# An antibody Fv against a DUF1844 protein, substitution by substitution

The target was a DUF1844 domain-containing protein, or possibly one domain of it, from an unclassified Candidatus Omnitrophota bacterium. The site was mostly helical, joining a largely hydrophobic stretch near the N terminus, the loop after it and a more polar stretch toward the C terminus.

Target sequence: MEASFSLFITGLMMEALLSLGELEHPVTHKKESNFQHAKLLIDTLEMLHKKTRNNLSKDEEEALNSVLYDLRMRFVSKVSEGDNK

Starting Fv: VH: EVQLQESGPGLVKPSETLSLTCTVSGDSIRGANWNWIRQPPGRALEWMGYISRSGYTRYSLSLRSRITISRDTSKNQYSLRLSSVTAADTAMYYCALGKVFSLDFVYWGQGTTVTVSS VL: DIVLTQSPSSLSASVGDRVTITCRASESFYFRGYYFIHWFQQKPGKAPKLLIYLATQLQSGVPSRFSGSGSGTDFTLTISSLQPEDFATYYCQQYFFFQATFGQGTKLEIK

Co-folded model of the target and the binder:
């Protein structure tokens, strides 16, 4: 496994999913939420999107766009659940 | 909710080209890779390849000389072409949605059977 | 290329039994504490259904009697108390960086 932009994005995505309570922590096996941290990770990915404009391969651009889209949808869903409760 | 439906001829003659279309409905078309997976009768699932939102394709080694996956974004449709078919290509064909890095294959079509016979 | 080998190829069990199915990868992807191994159930004439993703994560709507475990190159799907609707073929899959491979399947028959 070699360092790559796509692998780096995958790491940020997985940390965001963990902070959204979508994944169990690999050590504790518990799902816990930190929506402020999740938002920071999503905002970090957006910043990276802007900083890398026109400098990504098609594969890298697709990975980043898909991750951002998925995380934004999940974040909105999770916040809406909290507001209803 | 995403729904996937395969369509195309159920019978294809040997040496001809198998053509299938996957019609996708719902709001996740923008965020996933569209996969084709097949299953010969009584046999294991075989991943064939995918096309991404941006049009990037990747194919299995065993099929890449004969396979093309394409898309028509105006119709939310994804197509499979497999050339020079033989009886070994008789199978149930599925389209399926995979997320980036494939954390899951949650959405599958119902499948369509293609028989390669004279 | 990665090869996934399942064991056993088939088995018979009674309702209420604990069932385990194994998947061995020729190489596995491990990243940030997760293995990119997924498990699917397929009933005759139906599309596969995702049960477990990232080796251990239970998919939404899947009964808690299903669980996944494993590390390195060896992974296990467990059904803690077999139900009549669990008659199916089970597949493991590795899917990482747009590389997807399925195991050959394990057919589970109810006695």
């Amino acid at each position: 496994m070699e360092a790559s932009f796509s692998l780096f994005i995958t790491g940020l995505m997985m940390e965001a999913l963990l902070s959204l309570g979508e994944l169990e922590h690999p050590v504790t096996h518990k799902k816990e939420s930190n929506f402020q941290h999740a938002k920071l990770l999503i905002d970090t990915l957006e910043m990276l999107h802007k900083k890398t404009r026109n400098n990504l391969s098609k594969d890298e651009e697709e990975a980043l766009n898909s991750v951002l889209y998925d995380l934004r949808m999940r974040f909105v869903s999770k916040v809406s659940e909290g507001d209803n409760k | 909710e995403v729904q996937l439906q395969e369509s195309g001829p159920g019978l294809v003659k040997p040496s001809e080209t198998l053509s299938l279309t996957c019609t996708v409905s719902g709001d996740s078309i923008r965020g996933a890779n569209w996969n084709w997976i097949r299953q010969p009768p009584g046999r294991a699932l075989e991943w064939m390849g995918y096309i991404s939102r941006s049009g990037y394709t990747r194919y299995s080694l065993s099929l890449r000389s004969r396979i093309t996956i394409s898309r028509d974004t105006s119709k939310n449709q994804y197509s499979l072409r497999l050339s020079s078919v033989t009886a070994a290509d008789t199978a149930m064909y599925y389209c399926a949605l995979g997320k980036v890095f494939s954390l899951d294959f949650v959405y599958w079509g119902q499948g369509t059977t293609v028989t390669v016979s004279s | 290329d990665i090869v996934l080998t399942q064991s056993p190829s088939s088995l018979s069990a009674s309702v209420g039994d604990r069932v385990t199915i194994t998947c061995r990868a020729s190489e596995s992807f491990y990243f940030r504490g997760y293995y990119f191994i997924h498990w699917f159930q397929q009933k005759p004439g139906k599309a596969p259904k995702l049960l477990i993703y990232l080796a251990t994560q239970l998919q939404s709507g899947v009964p808690s009697r299903f669980s996944g475990s494993g590390s390195g190159t060896d992974f296990t799907l467990t059904i803690s108390s077999l139900q009549p609707e669990d008659f199916a073929t089970y597949y493991c899959q590795q899917y990482f960086f747009f590389q997807a491979t399925f195991g050959q399947g394990t057919k589970l028959e109810i006695k």

Nothing was measured: the structures were predicted, and each effect on binding was a computational judgment of the modelled interface. Binder residues carry HC (heavy chain) or LC (light chain), and all others belong to the target. Numbering is sequential along each chain, not by an antibody scheme.

## 1. HC R53Y

HC R53Y scored below the starting design. In CDR-H2, HC Arg53 had rested against Glu62 and made a backbone hydrogen bond to it, whereas tyrosine hardly reached it. The salt bridge from HC Lys99 to Asp70 also went, so lost polar contacts may explain the result.

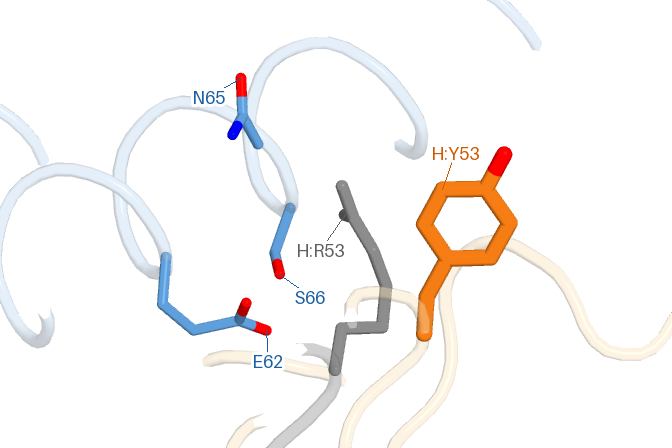
HC R53Y near Glu62, Asn65 and Ser66, with the old side chain gray, the new one orange and target residues blue. The close-ups each come from a single predicted structure, whose polar contacts are dashed; some don't hold up in repeat predictions, and the text doesn't count them.

## 2. HC R30S

HC R30S was predicted to be tolerated, but was not kept. Serine gave up most of the contact between this CDR-H1 position and Tyr69, suggesting that the starting interface depended little on it.

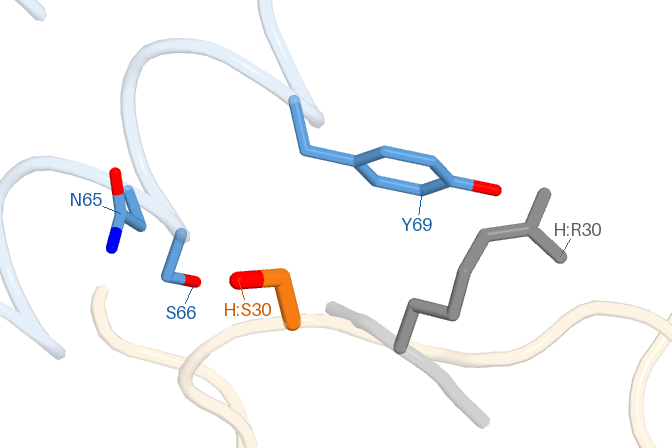
HC R30S beside Asn65, Ser66 and Tyr69.

## 3. HC S54Y

HC S54Y brought a predicted loss. The CDR-H2 serine's backbone hydrogen bond to Glu62 gave way to ring packing against Glu62 and Asn65. HC Arg53 lost its own bond to Glu62, and HC Lys99 its salt bridge, as though the added bulk had unseated the heavy chain loops.

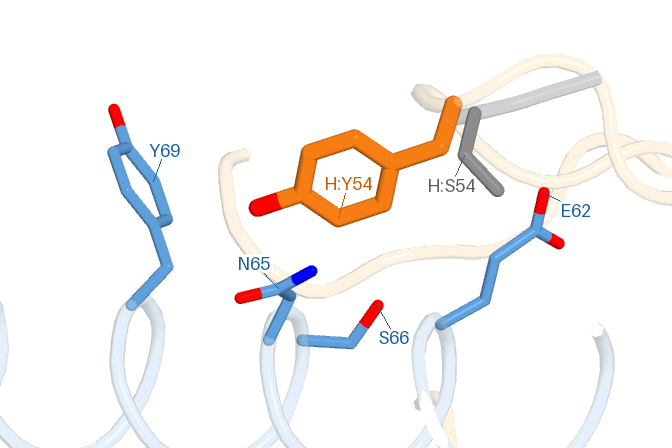
HC S54Y with Glu62, Asn65, Ser66 and Tyr69, the old binder overlaid on the new pose.

## 4. LC F31M and LC R32T

Together, LC F31M and LC R32T scored level with the starting design. In CDR-L1, methionine kept the phenylalanine's contacts with Leu7, Thr10 and Gly11, but not Met1 or Met14. Threonine lost the arginine's salt bridge to Glu15 and hydrogen bond to the Gly11 backbone. A new hydrogen bond from HC Tyr56 to Asp59 may have helped compensate.

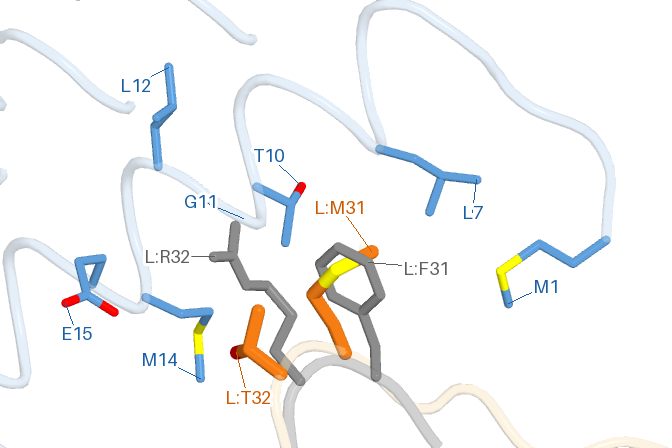
LC F31M and LC R32T among Met1, Leu7, Thr10, Gly11, Met14 and Glu15.

## 5. HC S54V

HC S54V was predicted to be damaging. Valine lay against Asp59 and Glu62, but the backbone hydrogen bonds to Glu62 from this position and HC Arg53 disappeared again. As with tyrosine, a larger, more hydrophobic group seemed ill suited to this acidic patch.

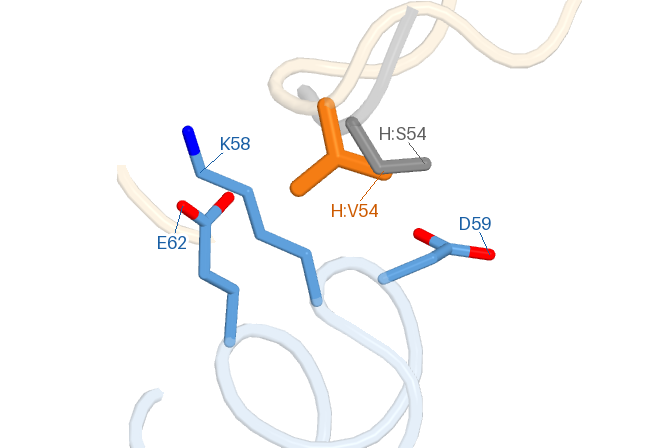
HC S54V with Lys58, Asp59 and Glu62, the old binder overlaid on the new pose.

## 6. HC F101W

With HC F101W, the design scored below the start. The CDR-H3 phenylalanine had contacted Thr10 and Met13, while tryptophan met Met13 and Leu17. HC Val100, LC Phe96 and LC Phe97 each lost packing, so the larger ring may have disturbed its neighbors more than new polar contacts to Asp59 could repay.

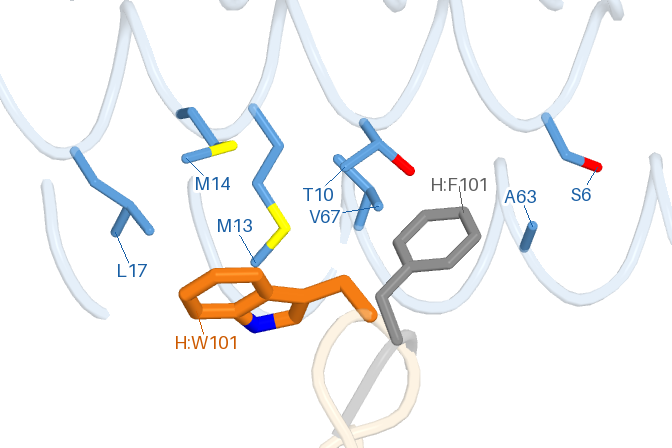
HC F101W among Thr10, Met13, Leu17, Ala63 and Val67.

## 7. HC R30M

HC R30M left predicted binding essentially unchanged. Methionine lay against Tyr69 as arginine had, so that contact apparently needed no positive charge.

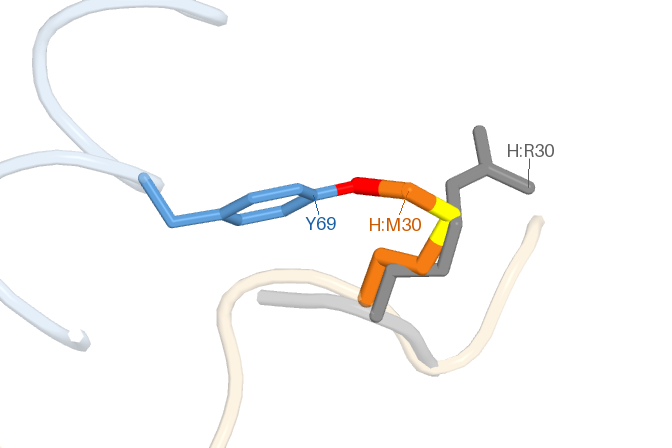
HC R30M beside Tyr69, the old binder overlaid on the new pose.

## 8. HC G31S and HC F101N

The pairing of HC G31S with HC F101N was predicted to be tolerated. The CDR-H1 glycine had only grazed Ser66, and serine only grazed Tyr69. Asparagine gave up the ring's packing against Thr10 and Met13. Elsewhere, HC Arg53 reached Tyr69 and HC Tyr56 engaged Asp59 and Glu62 more fully, possibly offsetting that loss.

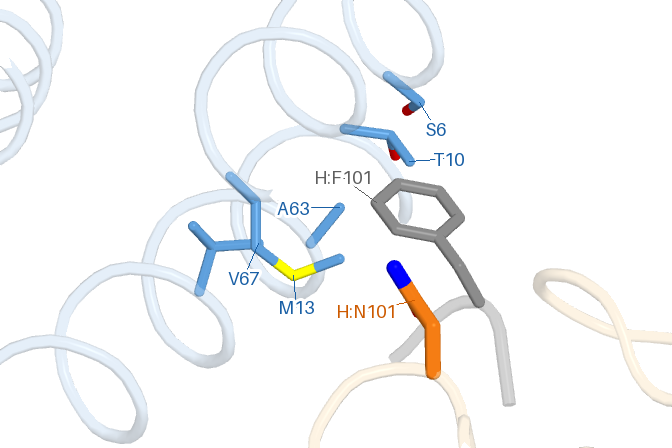
HC F101N with Ser6, Thr10, Met13, Ala63 and Val67.

## 9. HC F101T

HC F101T produced a large predicted loss. Threonine retained Met13 but not Thr10, the pose shifted, and heavy chain contacts with Glu62, Ala63 and Asp70 went. Small size alone was an unlikely cause, given the asparagine result. Branching near the backbone may have mattered, although asparagine was never tried alone.

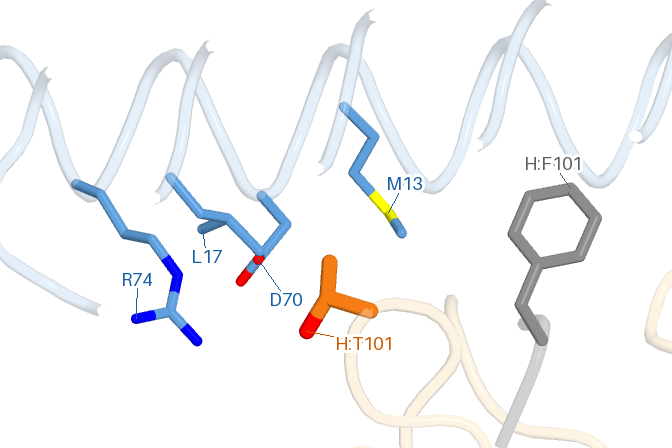
HC F101T with Met13, Leu17, Asp70 and Arg74, the old binder overlaid on the new pose.

## 10. HC D27Y

HC D27Y scored about the same as the start. Aspartate had merely brushed Tyr69, and tyrosine found no consistent partner, as one might expect of a CDR-H1 position at the rim of the interface.

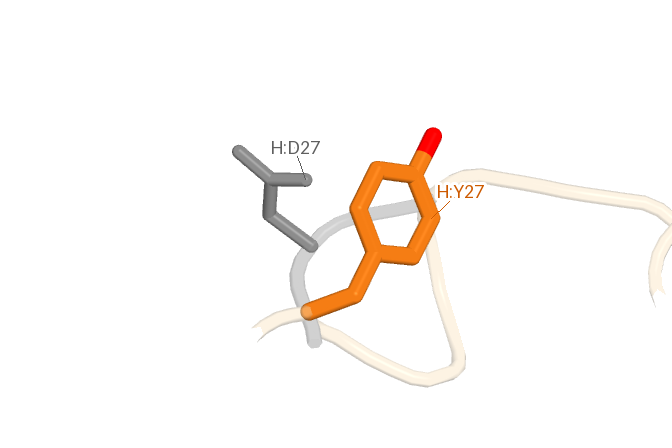
HC D27Y, with no target residue near enough to draw.

## 11. HC S54G and HC F101L

Combining HC S54G and HC F101L gave neither a predicted gain nor a loss, so the starting Fv remained the best design so far. Glycine preserved the backbone hydrogen bond to Glu62, and leucine preserved the packing against Thr10 and Met13. Smallness at the first position and a medium-sized hydrophobic group at the second appeared sufficient.

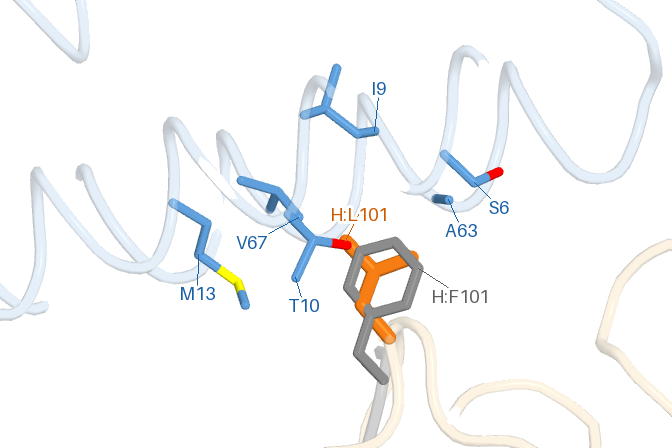
HC F101L among Ile9, Thr10, Met13, Ala63 and Val67.

## 12. LC F31V

LC F31V scored above the starting design and was carried forward. Phenylalanine had spread across Met1, Leu7, Thr10, Gly11 and Met14, yet valine touched only Thr10, so local contacts did not explain the gain.

Removing bulk may instead have let the Fv settle differently. HC Arg30 reached Met73, HC Arg53 exchanged its Glu62 hydrogen bond for packing against Tyr69, and HC Tyr56 bonded to Asp59, although CDR-H3 lost some packing.

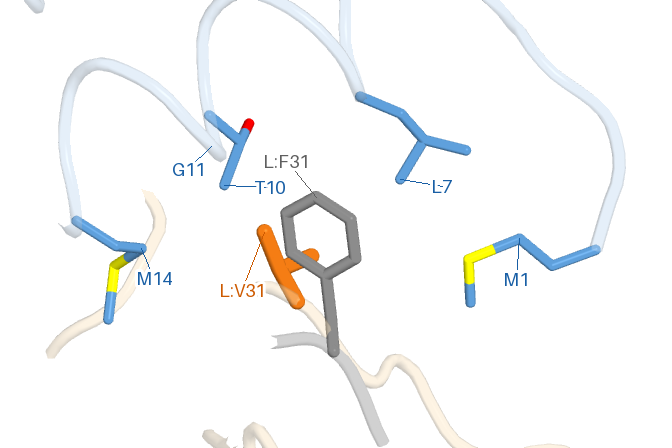
LC F31V with Met1, Leu7, Thr10, Gly11 and Met14.

## 13. HC Y56R and LC Y34F

HC Y56R with LC Y34F was predicted to be tolerated in the best design so far, but neither was kept. In CDR-H2, arginine stayed against Lys58 and Asp59, left Glu62, and replaced the hydrogen bond to Asp59 with a salt bridge. In CDR-L1, phenylalanine lost the hydrogen bond to the Glu24 backbone but held Met14, Leu23 and Pro26 and added Leu18. Each seemed to preserve its predecessor's main role.

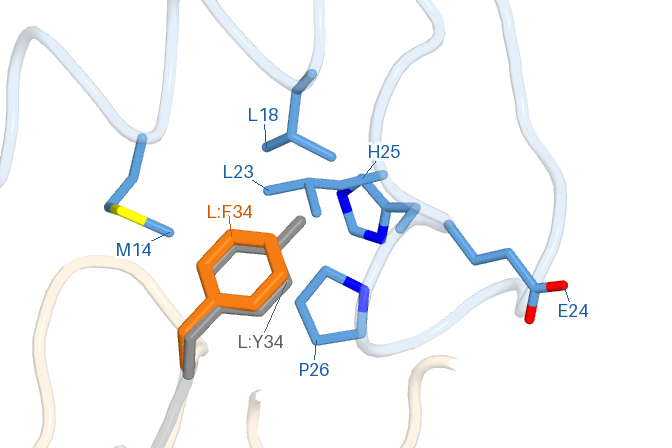
LC Y34F among Met14, Leu18, Leu23, Glu24 and Pro26.

## 14. HC G31R and HC R53Y

HC G31R with HC R53Y was predicted to be advantageous, and both joined LC F31V in the best design so far. HC Arg53 had contacted only Tyr69, whereas tyrosine lay along Asn65, Ser66 and Tyr69 and hydrogen bonded to the Asn65 backbone. HC Arg31 only skimmed Tyr69, as glycine had, along with Asp70 and Met73.

HC R53Y alone had been a predicted loss in trial 1. By now, however, the position had no Glu62 hydrogen bond to forfeit, which may have lowered the cost. Neither substitution could be credited separately.

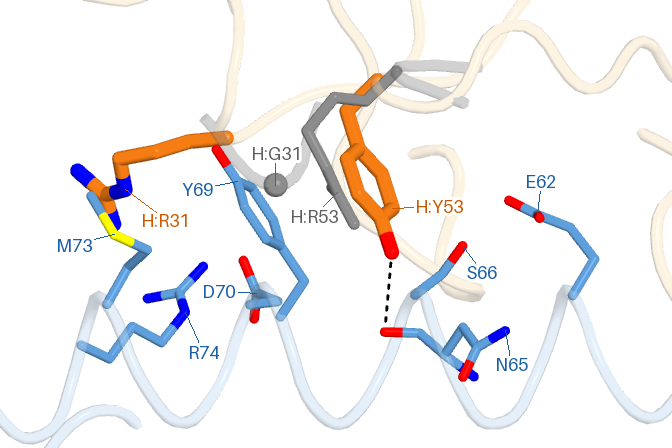
HC R53Y and HC G31R with Asn65, Ser66, Tyr69, Asp70 and Met73.

## 15. HC Y56S and LC Y34N

HC Y56S plus LC Y34N scored far below the best design so far. Serine hydrogen bonded to Glu62 but no longer reached Lys58 or Asp59. Asparagine kept Met14 while losing Leu23, Pro26 and the bond to the Glu24 backbone. These short polar side chains probably could not cover the surfaces the rings had, though either might have dominated the loss.

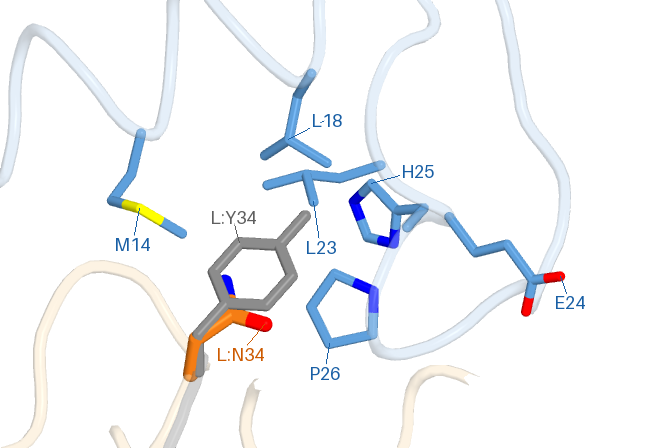
LC Y34N with Met14, Leu18, Leu23, Glu24 and Pro26.

## 16. HC Y53Q and LC Q57R

HC Y53Q and LC Q57R together were predicted to be severely damaging. Glutamine kept only Tyr69, and the nearby HC Ser52 and HC Ser54 lost their hydrogen bonds to Glu62. In CDR-L2, arginine traded a hydrogen bond to the Glu24 backbone for a salt bridge with that residue. Loosening of CDR-H2 was a plausible cause, but the light chain exchange could also have contributed.

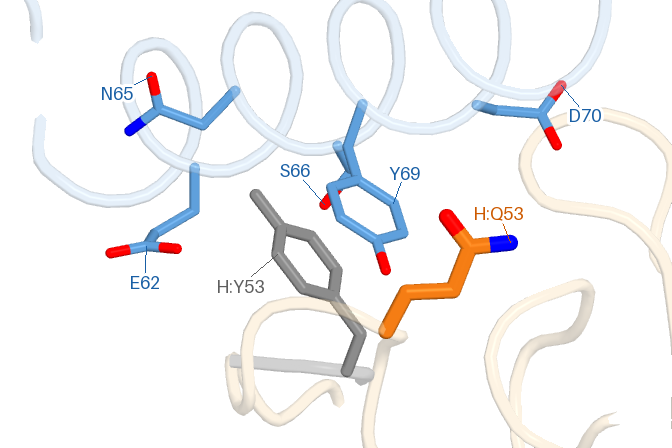
HC Y53Q with Glu62, Asn65, Ser66, Tyr69 and Asp70.

## 17. HC Y56M

HC Y56M resulted in a predicted loss. Methionine covered Lys58, Asp59 and Glu62 as tyrosine had, but lacked its hydrogen bond to Asp59. HC Tyr53 and HC Arg58 also lost bonds to the target backbone. Alongside the arginine and serine variants, this suggested that the position needed a polar link to Asp59.

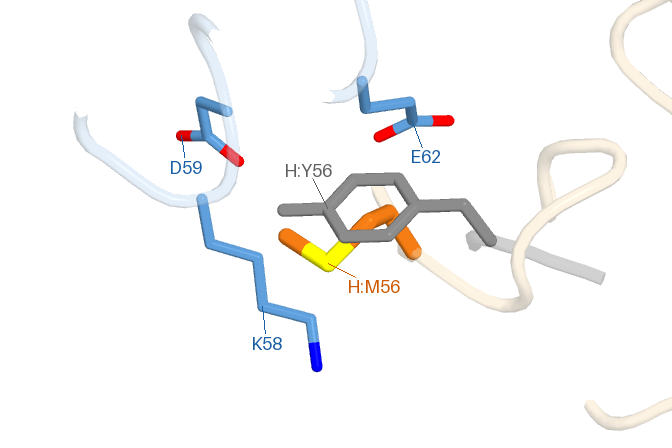
HC Y56M beside Lys58, Asp59 and Glu62.

## 18. HC R30S and LC G33L

With HC R30S and LC G33L, the design scored far below the best design so far. HC Arg30 had by now acquired a backbone hydrogen bond to Tyr69 and lay against both Tyr69 and Met73, while serine made no lasting contact. That expanded role might explain the contrast with trial 2. However, leucine pressed against Pro26, which glycine had hardly touched, and replacing a flexible glycine could also have strained CDR-L1.

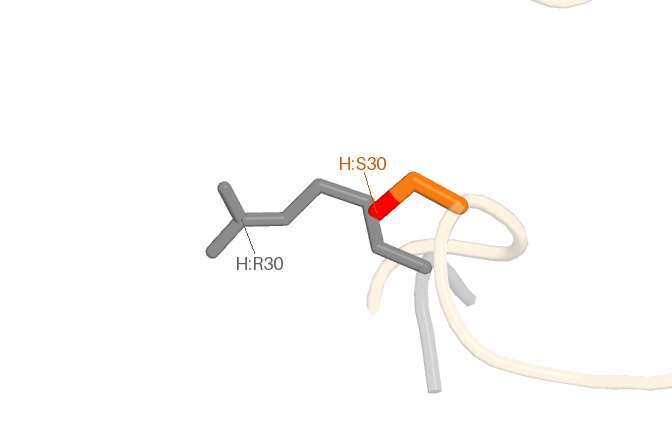
HC R30S, the old binder overlaid on the new pose, with no target residue near enough to draw.

## The final design and what the target wants

The best design overall came from trial 14. It carried LC F31V, HC G31R and HC R53Y, scored far above the start and had a confidently predicted interface.

Final Fv: VH: EVQLQESGPGLVKPSETLSLTCTVSGDSIRRANWNWIRQPPGRALEWMGYISYSGYTRYSLSLRSRITISRDTSKNQYSLRLSSVTAADTAMYYCALGKVFSLDFVYWGQGTTVTVSS VL: DIVLTQSPSSLSASVGDRVTITCRASESFYVRGYYFIHWFQQKPGKAPKLLIYLATQLQSGVPSRFSGSGSGTDFTLTISSLQPEDFATYYCQQYFFFQATFGQGTKLEIK

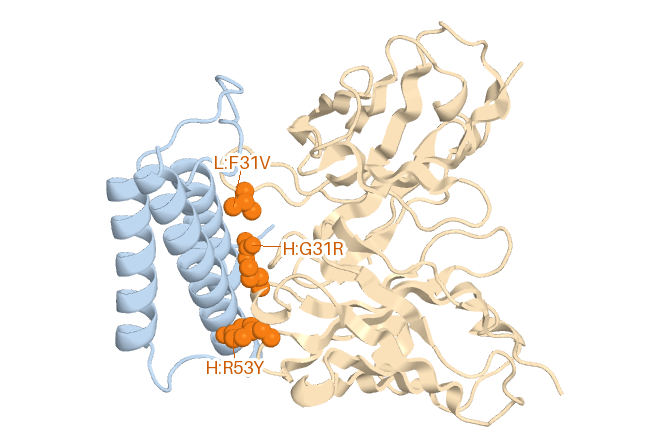
The final complex, with the target pale blue, the binder pale orange and side chains that differ from the start as orange spheres.

Along the polar helical stretch, the predictions favored a CDR-H2 that combined packing with hydrogen bonds. That meant a small residue at HC 54, which joined HC Ser52 in bonding to Glu62, and a long hydrogen bond donor at HC 56, which joined HC Arg58 at Asp59. Tyrosine at HC 53 was favored in the company of HC Arg31 and LC Val31, with HC Arg30 covering Tyr69 and Met73.

On the hydrophobic side, they favored compact valine over phenylalanine at LC 31 and, judging from paired substitutions, an aromatic ring at LC 34 against Met14, Leu23 and Pro26. Phenylalanine suited HC 101 beside Met13, with leucine and asparagine tolerated in combinations. Light chain phenylalanines covered Met1, Ser6, Leu7 and Met14, but those positions were never varied.

The predictions argued against bulk at HC 54, tryptophan or threonine at HC 101, methionine at HC 56, and shortening HC Tyr56 and LC Tyr34 together. They also strongly disfavored HC Y53Q with LC Q57R, and HC R30S with LC G33L.